Q: The target is a bacterial phosphinothricin N-acetyltransferase: MNIRPFAENDFLAVQNIYQQGIDTGNATFQTKAKSWQQWNSSMLNCCRLIAVEDEKVLGWAGLSAVSSREVYSGVAEVSVYVANQAQGKGLGHALLCALIKESEKNGIWMLQASIFPENISSITLHTRNGFRQVGNREKLGQLHGVWRNVTLMERRSAVVGL

The starting design is a 92-residue minibinder: DPELRRLYDEAMDAFYEGASQGLSEEQAHRAHAIMSAALEEGSEGLFRELERLLRKYLAEANPEGFDVEAALRELRRAFRRFRRELRRVRRR

How does it sit on the target?

A: All structures and binding effects here are model predictions, so experiments might show something different. On the binder's first helix, Y8 and Y16 reach target E8, M12 and Y16 lie against target W36, and D9 and D13 engage target W36 and Q37. On its second helix, A28 meets target L12, while H29 and H32 rest against target N9.

Q: The first trial makes the binder mutations E10→N, Y16→N and A19→L. Do they leave binding unchanged?

A: No, predicted binding goes down. Binder E10 and A19 only graze the target, but Y16 lies against target F11 and W36 and hydrogen-bonds to the E8 backbone. Asparagine probably cannot replace that ring, though the variant has no reliable pose to show it.

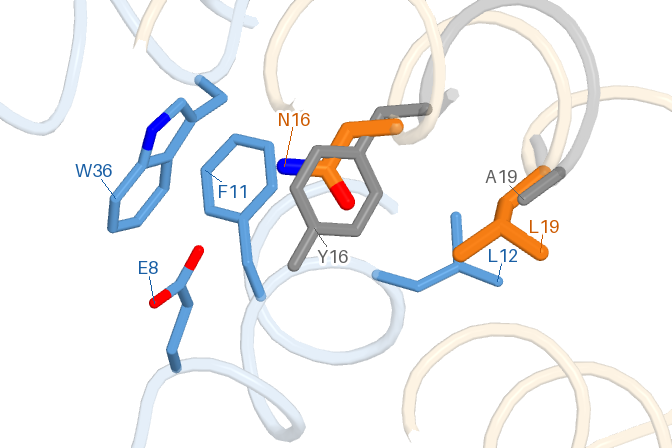
Y16→N and A19→L overlaid on the earlier pose, with old side chains gray, new ones orange, and target E8, F11, L12 and W36 blue. In every panel, a dashed line is a polar contact in that particular model; the text goes by what most predictions agree on, which may be fewer bonds.

Q: Are D9→Q and D13→F enhancing, neutral or detrimental?

A: Detrimental to predicted affinity. Binder D9 hydrogen-bonds to target W36, and binder D13 to the backbone of target W36 and Q37. A phenylalanine side chain cannot make such bonds, which may matter, but the new contacts are uncertain.

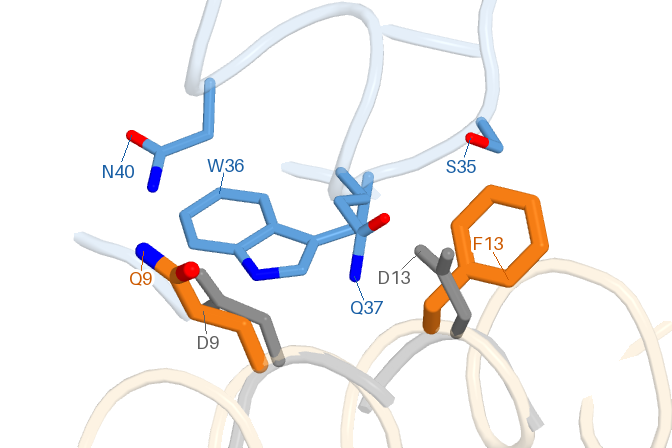
D9→Q and D13→F overlaid on the earlier pose, beside target S35, W36, Q37 and N40.

Q: Which way, if any, does binding move with M12→Q and E25→M?

A: Downward, in the prediction. Binder M12 rests on target W36, while binder E25 skims target A13, K56 and V57. Polar glutamine may suit the tryptophan ring less than methionine does, although this variant cannot be placed with confidence.

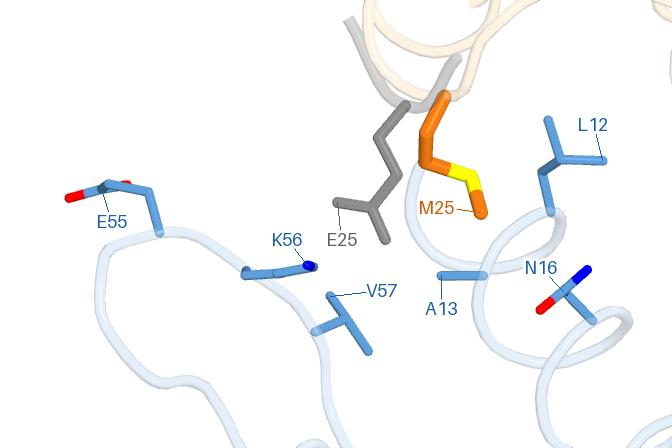
E25→M near target A13, K56 and V57.

Q: Do M12→K, H29→L and H32→Y make a weaker or stronger partner?

A: Weaker, the model suggests. A charge replaces the methionine beside target W36, leucine cannot keep binder H29's hydrogen bond to the target N9 backbone, and a larger ring replaces the histidine against target E8 and N9. With no dependable pose, any of these could contribute.

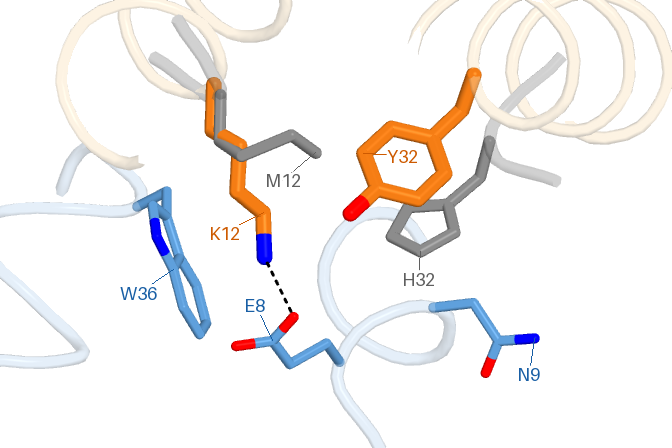
H32→Y and M12→K with target E8, N9 and W36.

Q: Does binding stay the same with D9→Y, A28→Y and H29→I?

A: No, it is predicted to fall, so the starting design remains the baseline. Binder D9 and H29 both supply hydrogen bonds, and the small A28 sits against target L12. Lost bonds or crowding by tyrosine are plausible causes, but the new arrangement is unresolved.

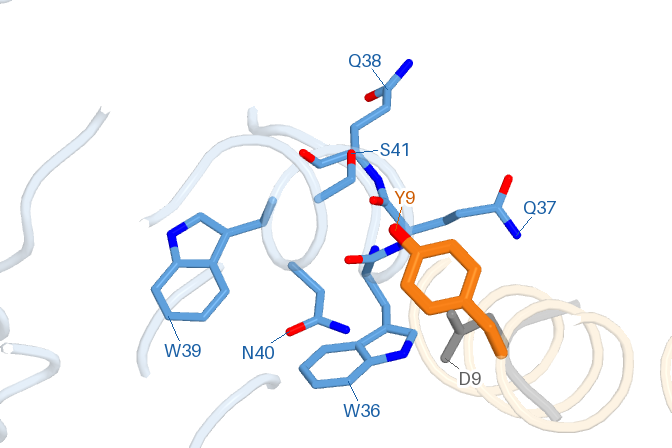
D9→Y overlaid on the earlier pose, near target W36, Q37 and N40.

Q: How would you classify the effect of Y16→F with H29→K?

A: Strongly enhancing for predicted affinity, and both enter the baseline. Without the hydroxyl, binder F16 loses the bond to the target E8 backbone, but it lies against target E8, F11 and W36. Binder K29 also gives up a backbone bond, staying against target N9 and coming near the like charge of target R4.

Elsewhere, binder M12 gains contact with target E8, and binder E25 meets target A13 and hydrogen-bonds to the target V57 backbone. The helices may settle into a better fit, but neither mutation can be credited alone.

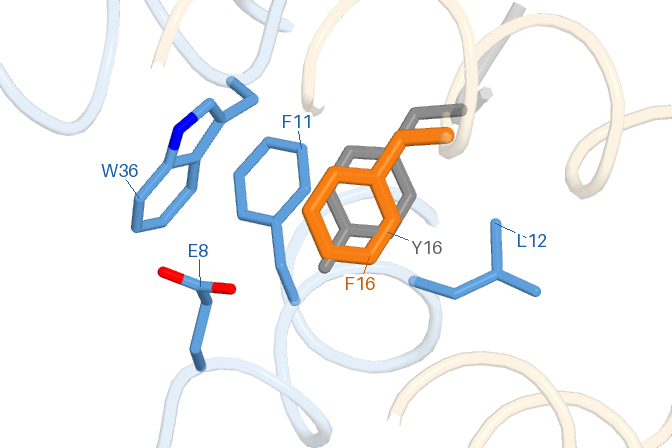
Y16→F among target E8, F11, L12 and W36.

Q: In which direction do A28→Y and H32→N take binding?

A: Sharply downward, as computed. In the baseline, binder H32 touches target E8 and N9 and hydrogen-bonds to E8, while binder A28 just brushes target L12. Asparagine may cover less surface and tyrosine may not fit, though no trustworthy pose emerges.

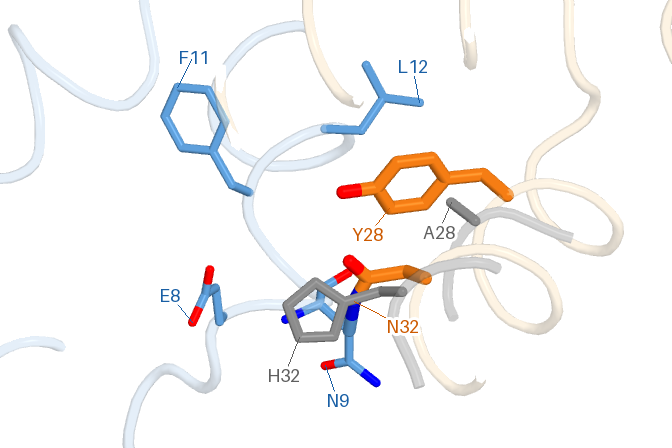
A28→Y and H32→N with target E8, N9, F11 and L12.

Q: Is the variant with F16→L and H32→Y a weaker or stronger partner?

A: Much weaker, by prediction, and its placement is uncertain. Leucine is hydrophobic but lacks the flat ring that binder F16 sets against target F11 and W36. Tyrosine may also be unable to reproduce binder H32's bond to target E8.

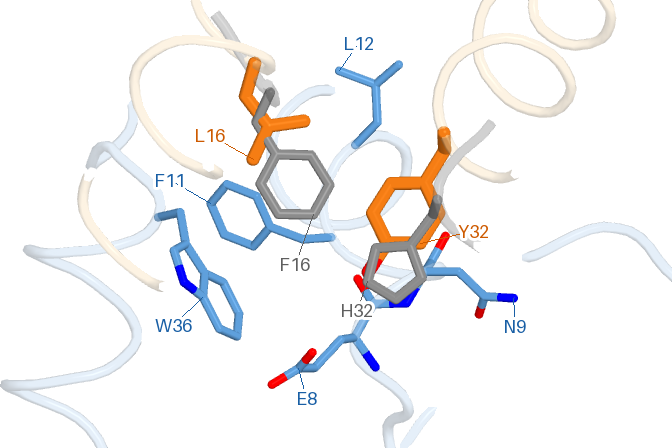
F16→L and H32→Y with target E8, N9, F11 and W36.

Q: Do F16→W and L23→R leave binding unchanged?

A: No, modelled binding drops steeply. Tryptophan may be too large for the space binder F16 fills beside target E8, F11 and W36. Arginine adds charge where L23, in a binder loop, grazes the hydrophobic target L12. There is no reliable pose to check either idea against.

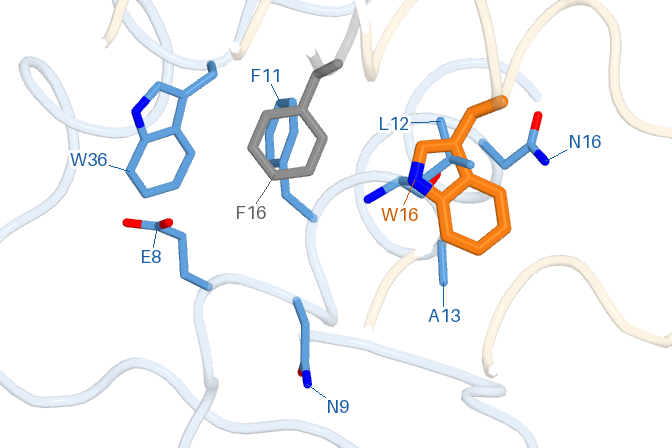
F16→W overlaid on the earlier pose, among target E8, F11, L12 and W36.

Q: Are M12→R, L23→H and E25→R enhancing, neutral or detrimental together?

A: Highly detrimental to expected affinity. Binder L23 hardly touches the target, but M12 lies against target E8 and W36, and E25 against target A13. Long, positive arginines may disrupt both patches, although their own contacts are unknown.

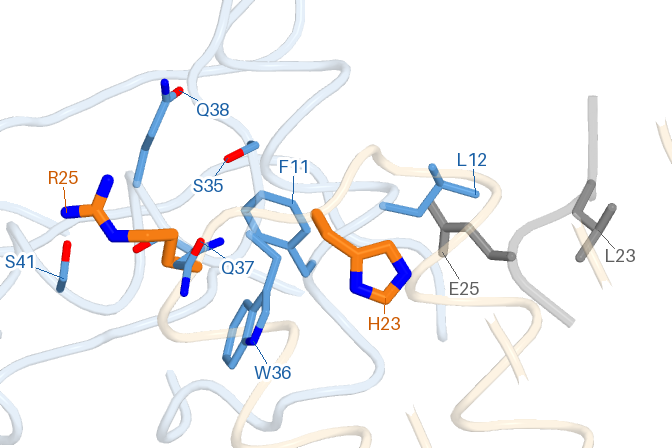
E25→R and L23→H overlaid on the earlier pose, with target F11, L12, W36 and Q37.

Q: What direction does binding take with E25→Y, H32→I and S36→K?

A: Downward: predicted binding deteriorates greatly. Binder S36 is at the edge of target E8, so lysine might offer an attraction. However, isoleucine cannot keep binder H32's bond to that glutamate, and tyrosine may disturb binder E25's contacts with target A13 and V57. How this variant sits is unclear.

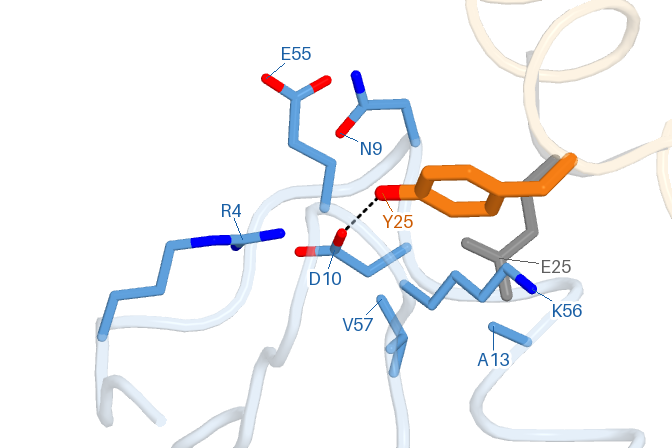
E25→Y near target A13, E55, K56 and V57.

Q: Do D13→S and H32→F give a weaker or stronger partner?

A: Far weaker, according to the model. Binder S13 still touches target Q37, and binder F32 still lies against target E8 and N9, but the hydrogen bonds from both positions disappear. Binder E25 also loses its contacts with target A13 and V57. Simply covering these polar sites seems insufficient.

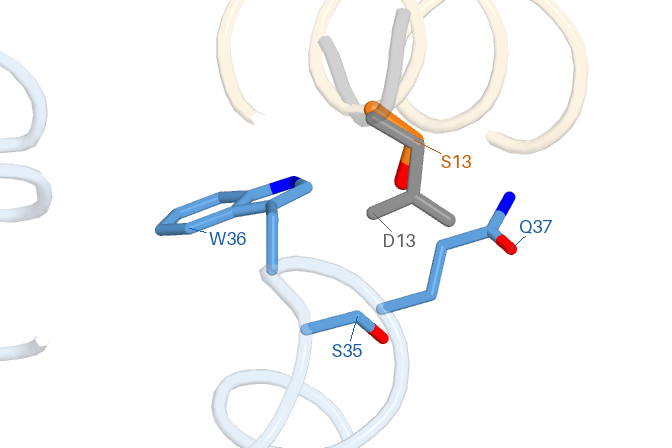
D13→S beside target S35, W36 and Q37.

Q: Is binding unchanged by A19→T and K29→T?

A: No, it is predicted to fall a long way. Binder position 19 grazes target L12 either way. The shorter binder T29 avoids the charge of target R4 but nearly loses target N9, and binder E25 again lets go of target A13 and V57. Lysine's reach may be worth more than its charge costs.

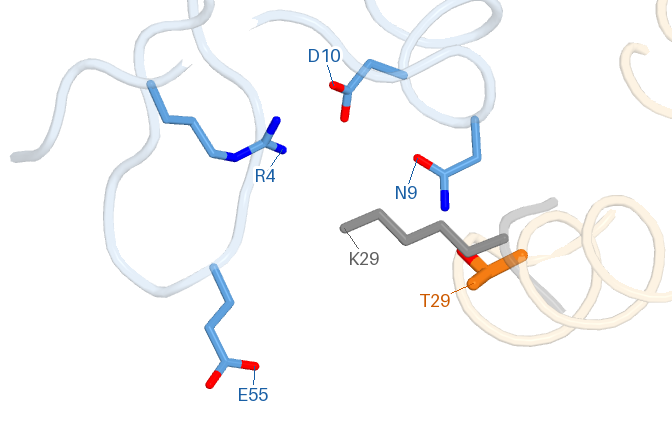
K29→T with target R4, N9, D10 and E55.

Q: How would you classify E10→T with D13→S?

A: Detrimental in the prediction. Binder T10 gains a hydrogen bond to target Q37. Binder S13 touches target W36 and Q37 without aspartate's bonds to their backbone, and binder E25 loses its hold on target A13 and V57. Both trials containing D13→S fare worse, which suggests that those backbone bonds matter.

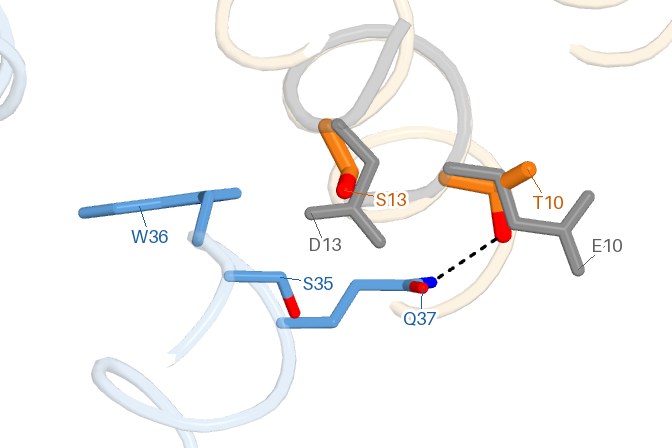
D13→S and E10→T beside target S35, W36 and Q37.

Q: Which way does binding move with R6→Q, Y8→R and L23→A?

A: Upward: predicted binding improves, and all three join the baseline. Binder R8 forms a salt bridge with target E8, replacing tyrosine's hydrogen bond and packing. Binder Q6 and A23, like their predecessors, only brush the target. Binder D9 gains a hydrogen bond to target N40, while binder E25 loses its bond to target V57. The charge pairing is a plausible cause, though it is not tested alone.

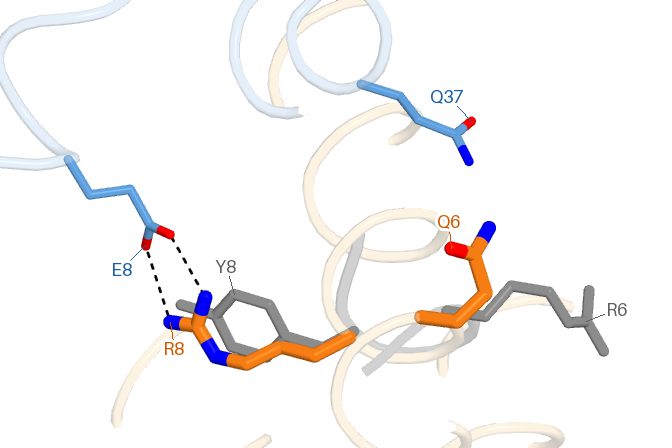
Y8→R and R6→Q with target E8 and Q37.

Q: Which design is best overall?

A: The one carrying R6→Q, Y8→R, Y16→F, L23→A and H29→K. It has a confidently modelled interface and is predicted to bind far better than the start.

Its sequence is: DPELRQLRDEAMDAFFEGASQGASEEQAKRAHAIMSAALEEGSEGLFRELERLLRKYLAEANPEGFDVEAALRELRRAFRRFRRELRRVRRR

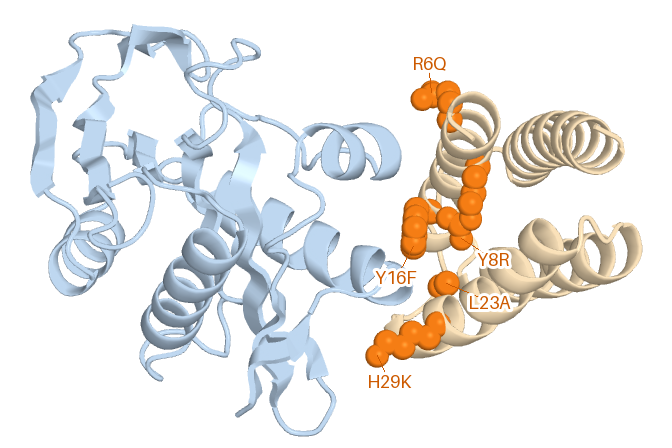
The final complex, with the target pale blue, the binder pale orange and side chains that differ from the start as orange spheres.

Q: What does this target want from a binder?

A: The predictions favor a hydrophobic center ringed by polar contacts. At the center, binder F16 and M12 cover target W36 and E8, with F16 also reaching target F11. Around them, binder R8 pairs with target E8 and binder H32 hydrogen-bonds to it. Binder D9 bonds to target W36 and N40, and binder D13 to target S35 and the backbone of W36 and Q37. The second helix sets E25 against target A13, a small A28 against target L12 and a long K29 against target N9.

The predictions disfavor variants with asparagine, leucine or tryptophan at binder position 16, polar or charged replacements at 12, tyrosine at 28, or substitutions for D9, D13, E25 or H32. Since every trial combines mutations, these preferences are inferences about individual positions.